The target is an acylphosphatase from Beijerinckiaceae: MSERALHVRVTGRVQGVNYRNFTVTAARGLAVEGWVRNCEDGSVEAALRGPGQALSDLIGIMRKGPPQGQVDDLEVRSADHGAAAEPPRDAYVF

The starting antibody Fv, numbered sequentially along its heavy (H:) and light (L:) chains, is: VH: EVQLVQSGAEVKKPGSSVKVSCKASGYTFTDSNMHWVRQAPGQGLEWIGYIDPENGNTKYAQKFQGRVTLTSDKSTSTAYMELSSLRSEDTAVYYCARALKYPGAFDVWGQGTTVTVSS VL: DIQMTQSPSSLSASVGDRVTITCRASEHIVGALSWYQQKPGKVPKLLIYNTIFEQEGVPSRFSGSGSGTDFTLTISSLQPEDVATYYCQHSYNGRWTFGQGTRLEIK

Predicted complex (target, then binder):
């Protein structure tokens, strides 16, 4: 199997703690493509595309999060393959 | 082929200790944590702890803290579990298992080592 | 420690049935959930890791889902070789905990 596409939503103390840059750095280190953004409800969401193992590793890193943050929940679902290629205007892209 | 090969069955008396070995092959030993899991007869799986063979760091389940010691030898690619002050309820099959890189699910298991504790 | 409770403890189903096994955490957790299959007399085998990812070589009829406290393993069309005990396992941030197991039999 070549690639998967996923949608991730993260809740907790995840905005204002460098979470988006943390995610970008990890994703680029794993050659995962996609984007991450802050949502108005205080959560963070991401759309990811890449090989299954790289995606699994990135999700594990995102569950830990940056040292200043606290992840309370991370939901992962399969997503349309094109979602990672169509970032919202306010997203950090990788 | 990734393999974990464990030492043979042990019969022990209460109060004694047992040391089980787990020799790894087919991958870089220091790249993955080694976990230990046991299964008493007719019972489920119970996590014991892990060792990071790169630096020797360990973590133990609270139930086993103070009775278990995990070690490893990089030069022989072998992990060891020593369990002391054995009781009859320690009778079980003991497995070593390799963890996937973060998060640590157990993708390769040893064949198991039966430890029987009886008076 | 976090407790993982599986439901049901055992079940019997017919070949071709859709089977659902659930795993509930004692508290809301952030964690990867894995599922293992242990056939009688065999060592455990990883089926699902990180909640939704199928291990290499696992038949496509197996799938995982869930978050928070509730996680599910689904077998879309039960096969005779699926007779086994299934365990969930939480693995996150220094904690590794197995559920008590679900024994699956064929009618």
């Amino acid at each position: 199997m070549s690639e998967r596409a996923l949608h991730v939503r993260v809740t907790g103390r995840v905005q204002g703690v460098n979470y988006r840059n943390f995610t970008v750095t990890a994703a680029r280190g794993l050659a995962v493509e996609g984007w991450v953004r802050n949502c108005e409800d205080g959560s963070v969401e991401a759309a990811l595309r890449g090989p299954g193992q790289a995606l699994s590793d990135l999700i594990g890193i995102m569950r830990k999060g940056p040292p200043q943050g606290q992840v309370d929940d991370l939901e992962v679902r399969s997503a349309d393959h094109g979602a990672a290629a169509e970032p919202p205007r306010d997203a950090y892209v990788f | 082929e990734v393999q974990l090969v464990q030492s043979g069955a042990e019969v022990k008396k209460p109060g004694s200790s047992v040391k089980v070995s787990c020799k790894a092959s087919g991958y870089t030993f220091t790249d993955s944590n080694m976990h230990w899991v046991r299964q008493a007869p007719g019972q489920g799986l119970e996590w014991i702890g892990y060792i990071d063979p790169e630096n020797g760091n360990t973590k133990y389940a609270q139930k086993f803290q103070g009775r278990v010691t995990l070690t490893s030898d990089k030069s022989t690619s072998t992990a060891y579990m020593e369990l002391s002050s054995l009781r009859s309820e320690d009778t079980a099959v003991y497995y070593c298992a390799r963890a996937l890189k973060y998060p640590g699910a157990f993708d390769v298991w040893g064949q198991g080592t039966t430890v029987t504790v009886s008076s | 420690d976090i407790q993982m409770t599986q439901s049901p403890s055992s079940l019997s189903a017919s070949v071709g049935d859709r089977v659902t096994i659930t795993c509930r955490a004692s508290e809301h957790i952030v964690g990867a959930l894995s599922w293992y299959q242990q056939k009688p007399g065999k060592v455990p085998k990883l089926l699902i890791y990180n909640t939704i990812f199928e291990q290499e070589g696992v038949p496509s009829r197996f799938s995982g889902s869930g978050s928070g406290t509730d996680f599910t393993l689904t077998i879309s069309s039960l096969q005779p070789e699926d007779v086994a005990t299934y365990y969930c396992q939480h693995s996150y941030n220094g904690r590794w905990t197995f559920g008590q197991g679900t024994r699956l039999e064929i009618k």

All structures and binding outcomes described here are computed, not measured.

If the binder undergoes L:I29V, its complex with the target is predicted to form more readily. In CDR-L1, L:Ile29 only grazes target Asp73, and the shorter valine grazes target Arg63 instead. Such faint contacts do not explain the gain. The mutation joins the parent sequence, the best design so far, from which each new mutant is made and against which it is judged.

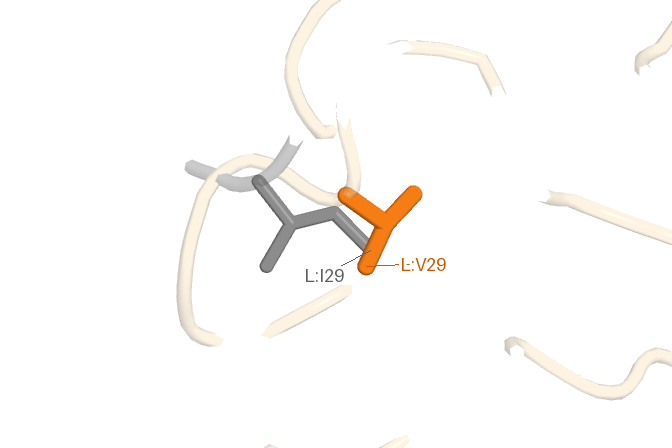
The L:I29V site, with the old side chain in gray and the new in orange; target residues, blue in close-ups, are too distant to appear here. Only one of the repeated predictions is pictured each time, with dashes for its possible hydrogen bonds; the text goes by what most predictions agree on, which may be fewer bonds.

The L:N50S mutant is predicted to bind the target far worse. In CDR-L2, L:Asn50 hydrogen-bonds to the backbone and side chain of Ser56 and to Arg63, both in a target helix. With serine, the binder cannot be reliably placed on the target. A short hydroxyl side chain presumably cannot replace an amide that donates and accepts hydrogen bonds through separate atoms. Asparagine stays.

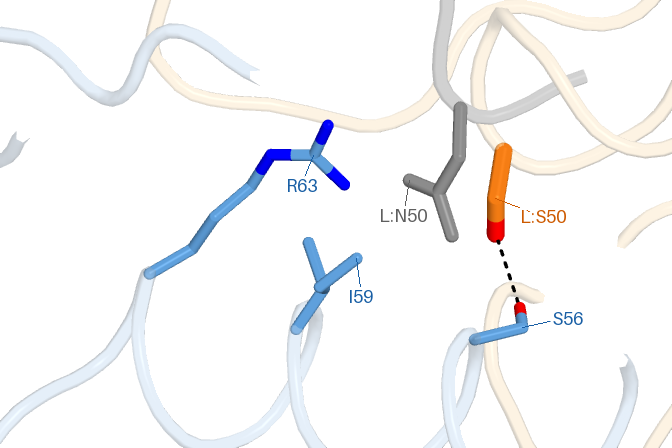
L:N50S beside target Ser56, Ile59 and Arg63.

Introduced into the parent sequence, L:G31R and L:E54Q produce a large loss in predicted binding. The backbone of L:Gly31 in CDR-L1 hydrogen-bonds to target Arg63, while L:Glu54 in CDR-L2 forms a salt bridge with target Arg4. No dependable complex emerges for the mutant. Arginine would bring bulk and positive charge near Arg63, and glutamine would remove the charge that pairs with Arg4. Either could be responsible, and neither is kept.

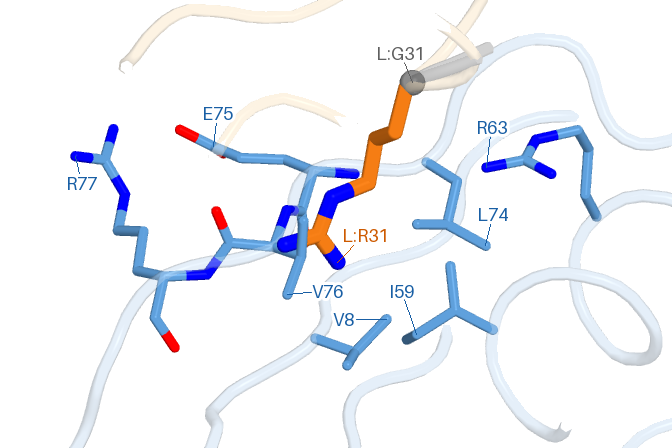
L:G31R overlaid on the parent's pose, with target Val8, Ile59, Arg63, Leu74, Glu75, Val76 and Arg77.

L:H28L is likely a major setback. In CDR-L1, L:His28 hydrogen-bonds to the backbone of target Asp72 and rests against its neighbor Asp73. Leucine offers this acidic stretch of strand no polar group, which may explain why the mutant's binding geometry is uncertain. Histidine is retained.

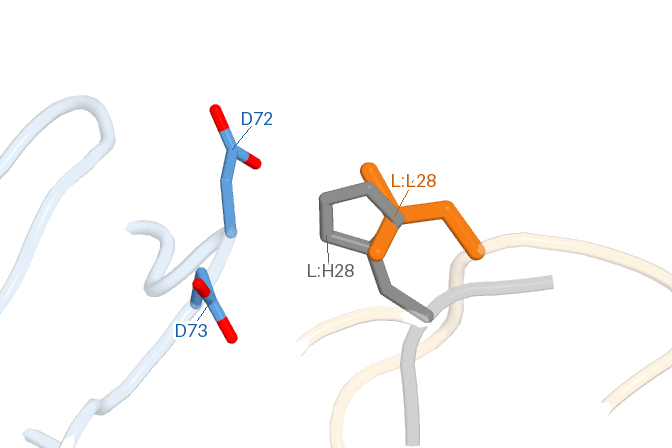
L:H28L with target Asp72 and Asp73.

Our model suggests that H:Y102F with L:V30I severely hinders recognition of the target. In CDR-H3, H:Tyr102 lies against Asp57, Gly60 and Ile61 of the target helix. In CDR-L1, L:Val30 nestles among target Arg63, Asp73 and Leu74, its backbone hydrogen-bonded to Arg63. Without a trustworthy mutant complex, the lost hydroxyl and crowding by the larger isoleucine both remain possible causes. The pair is discarded.

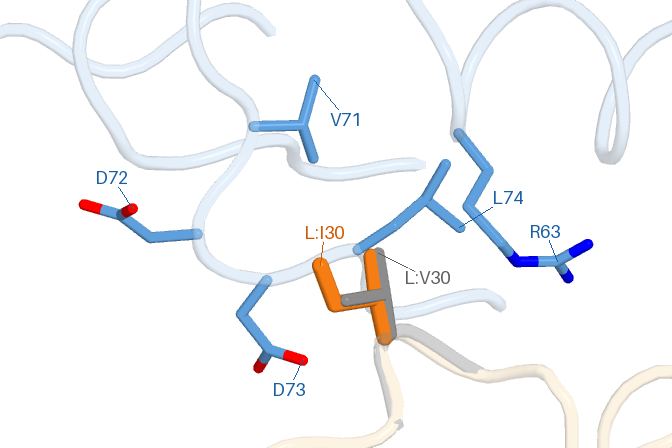
L:V30I among target Arg63, Val71, Asp72, Asp73 and Leu74.

The mutant carrying L:G31A and L:Q55H is predicted to engage the target more strongly than the parent sequence does. Alanine gives up glycine's backbone hydrogen bond to target Arg63 and lightly brushes Arg63, Leu74 and Val76. Position L:55, in CDR-L2, makes no lasting target contact before or after. A methyl group may suit the nonpolar strand residues, but the effects of the two mutations cannot be separated. Both are carried forward.

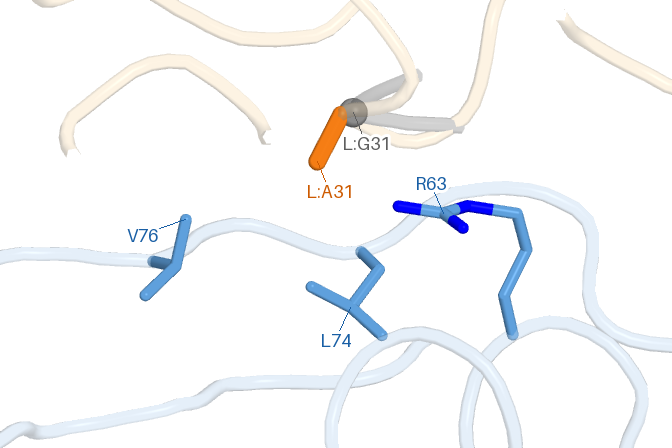
L:G31A with target Arg63, Leu74 and Val76.

If the binder undergoes L:T51W, the complex is expected to form much less readily. L:Thr51 in CDR-L2 just reaches target Val76, and the mutant finds no convincing placement. A light contact need not mean spare room, and the indole ring is plausibly too large for this site. Threonine stays.

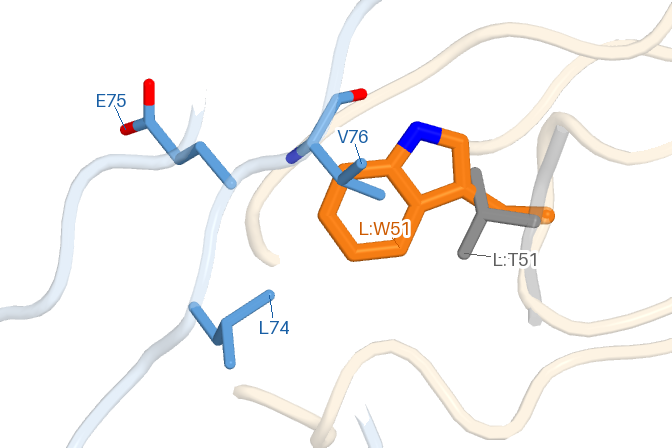
L:T51W overlaid on the parent's pose, with target Leu74, Glu75 and Val76.

The mutant combining L:I52L and L:Y92S is expected to bind far worse. In CDR-L2, L:Ile52 sits against target Val76 and Arg77 and hydrogen-bonds through its backbone to Arg4. In CDR-L3, L:Tyr92 leans on target Arg63. The mutant's contacts are unresolved, but leucine's different branching might fit the strand poorly, and serine would take an aromatic surface away from Arg63. Neither is adopted.

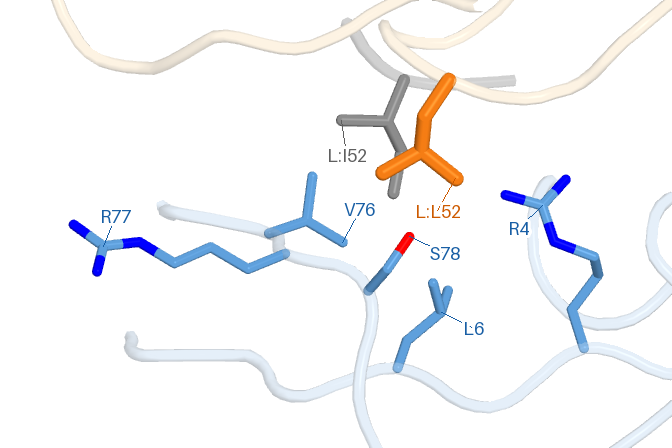
L:I52L with target Arg4, Leu6, Val76, Arg77 and Ser78.

Introduced together, L:Y49T and L:I52Y produce a steep loss in computed binding. The framework residue L:Tyr49 rests on target Ser56, while L:Ile52 meets the target strands. One mutation removes a ring and the other adds one, and no reliable complex results. Tyrosine may crowd the strands, though this mutant alone cannot assign the blame. The parent sequence stands.

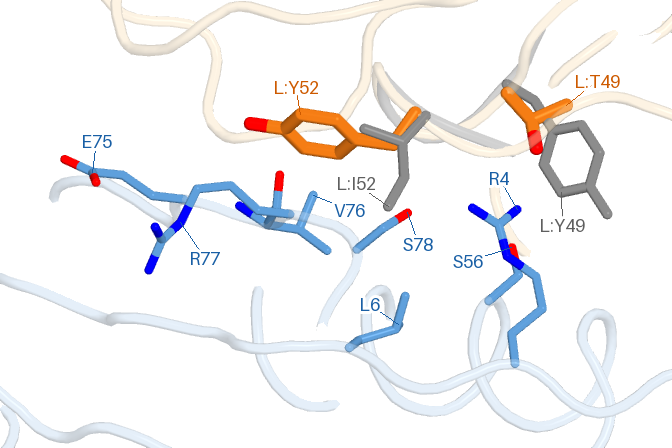
L:I52Y and L:Y49T overlaid on the parent's pose, with target Arg4, Leu6, Ser56, Glu75, Val76, Arg77 and Ser78.

L:T51P is likely a setback. Threonine's glancing contact with target Val76 disappears, and proline makes no steady contact in its place. Proline also restricts the backbone and removes its amide hydrogen, so it may distort CDR-L2 between the contact residues L:Asn50 and L:Ile52. The mutation is dropped.

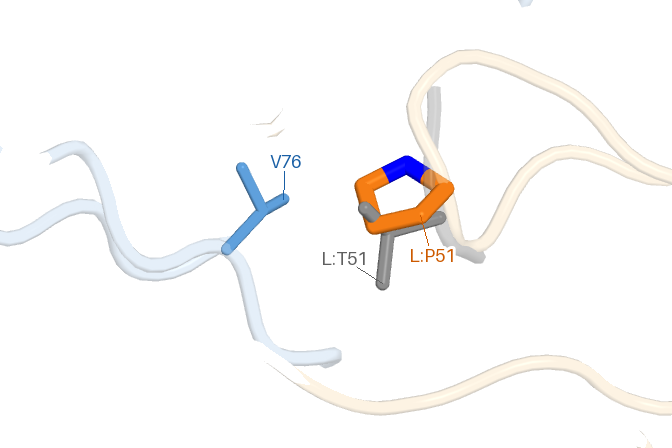
L:T51P with target Val76.

Our model suggests that L:N50T greatly hinders recognition. Threonine still hydrogen-bonds to target Ser56 and touches Ile59, but it loses asparagine's bonds to the Ser56 backbone and to Arg63. Elsewhere, packing is lost between H:Tyr102 and target Ile61, L:Val30 and target Asp73, and L:Ala32 and target Arg63. Together with the serine result, this suggests that the amide helps seat the whole binder in a way a hydroxyl cannot. Asparagine again stays.

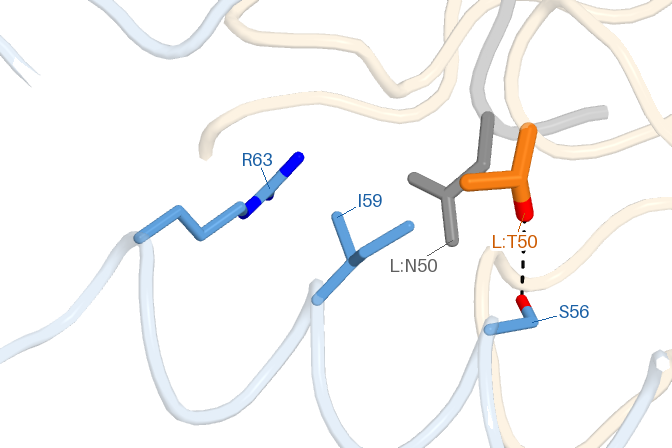
L:N50T beside target Ser56, Ile59 and Arg63.

The mutant carrying H:P103W and L:Y92W is predicted to engage the target much less strongly than the parent sequence does. H:Pro103 in CDR-H3 skims target Ser56 and Arg63, and L:Tyr92 lies against that same arginine. Two tryptophans could overfill the space around it, although the mutant's placement is too uncertain to show this. Both are set aside.

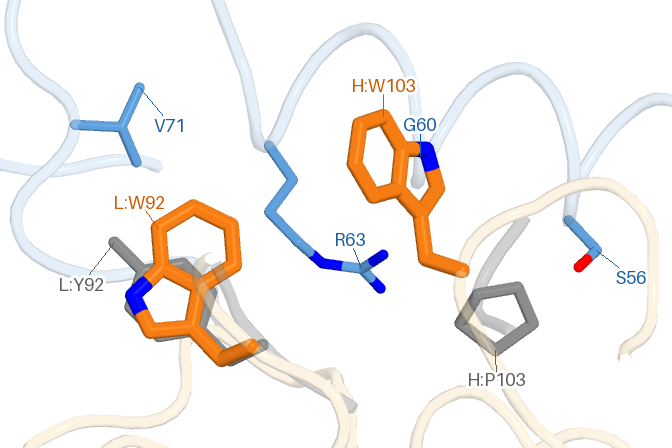
H:P103W and L:Y92W with target Ser56, Gly60, Arg63 and Val71.

If the binder undergoes H:P103S and L:F53L, the complex is expected to form more readily. Serine keeps proline's faint contacts with target Ser56 and Arg63. In CDR-L2, L:Phe53 covers target Leu6, Gly52, Leu55, Ser56 and Ile59, whereas leucine meets Arg4, Leu55 and Ser56. Meanwhile, L:His28 gains a hydrogen bond to target Asp73, and L:Ala31 and L:Thr51 settle against target Leu74 and Val76, respectively. A smaller hydrophobic residue or a more flexible CDR-H3 may let the light chain sit closer to the strand. Neither mutation can be credited alone, and both enter the parent sequence.

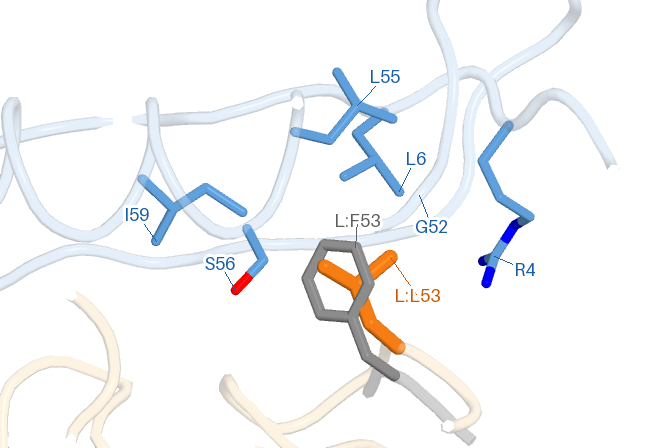
L:F53L among target Arg4, Leu6, Gly52, Leu55, Ser56 and Ile59.

The L:Y49T mutant is predicted to bind the target better. Where tyrosine merely rests against target Ser56, threonine hydrogen-bonds to it, and L:Leu53 gains contact with target Leu6. A short polar side chain appears well matched to this serine, and it is kept. The result points to L:I52Y as the cause of the earlier paired loss, although the parent sequence has changed in between.

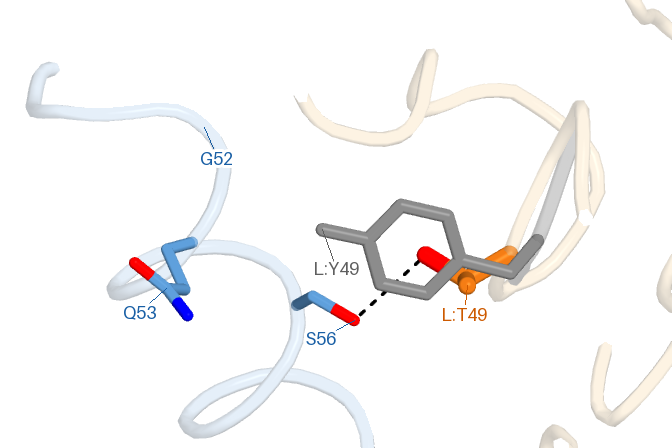
L:Y49T with target Gly52, Gln53 and Ser56.

Introduced into the parent sequence, H:Y102D produces a large loss in predicted binding. Aspartate still touches target Asp57, now placing two negative charges close together, and it gives up tyrosine's coverage of target Gly60 and Ile61. It gains a backbone hydrogen bond to target Arg63, but L:Thr49 loses its bond to target Ser56. Repulsion and lost packing probably outweigh the new bond, and tyrosine is retained.

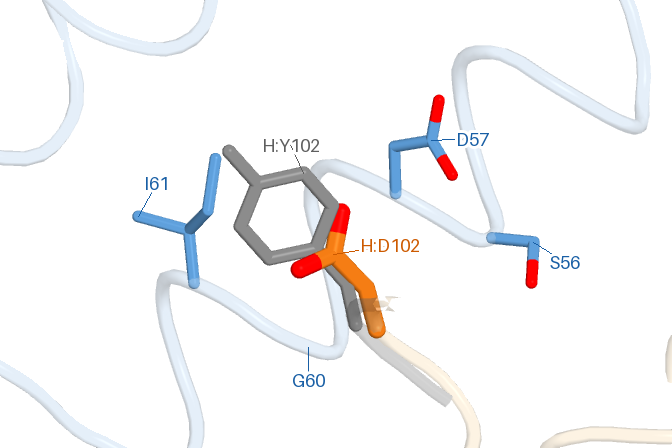
H:Y102D with target Ser56, Asp57, Gly60 and Ile61.

The best design carries H:P103S, L:I29V, L:G31A, L:Y49T, L:F53L and L:Q55H. Its interface is confidently modelled, and it is predicted to bind far better than the starting Fv. Its sequence is: VH: EVQLVQSGAEVKKPGSSVKVSCKASGYTFTDSNMHWVRQAPGQGLEWIGYIDPENGNTKYAQKFQGRVTLTSDKSTSTAYMELSSLRSEDTAVYYCARALKYSGAFDVWGQGTTVTVSS VL: DIQMTQSPSSLSASVGDRVTITCRASEHVVAALSWYQQKPGKVPKLLITNTILEHEGVPSRFSGSGSGTDFTLTISSLQPEDVATYYCQHSYNGRWTFGQGTRLEIK

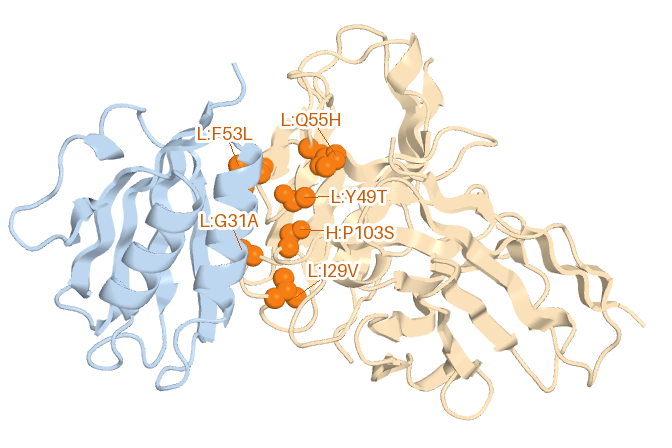
The whole final complex, with the target in pale blue, the binder in pale orange and side chains that differ from the start as orange spheres.

The predictions favor a binder that spans the target's helix and adjoining strands, mainly through CDR-L1 and CDR-L2. On the helix, they favor an amide at L:50 bridging target Ser56 and Arg63, a small hydroxyl residue at L:49 for Ser56, and tyrosine at H:102 over target Asp57, Gly60 and Ile61. L:Val30, L:Ala32 and L:Tyr92 surround target Arg63.

Along the strands, the favored design offers a polar histidine at L:28 to target Asp73 and a negative charge at L:54 to target Arg4. Compact side chains, namely L:Ala31, L:Thr51, L:Ile52 and L:Leu53, cover the nonpolar surface of target Leu6, Leu74 and Val76. Several of these preferences rest on paired mutations or contacts alone and are correspondingly less certain.

The clearest changes to avoid are trading the L:50 amide for a hydroxyl, making L:28 nonpolar, putting tryptophan or proline at L:51, and placing an acid at H:102 beside target Asp57. More tentatively, the predictions also disfavor bulky residues at L:31, L:52 and H:103.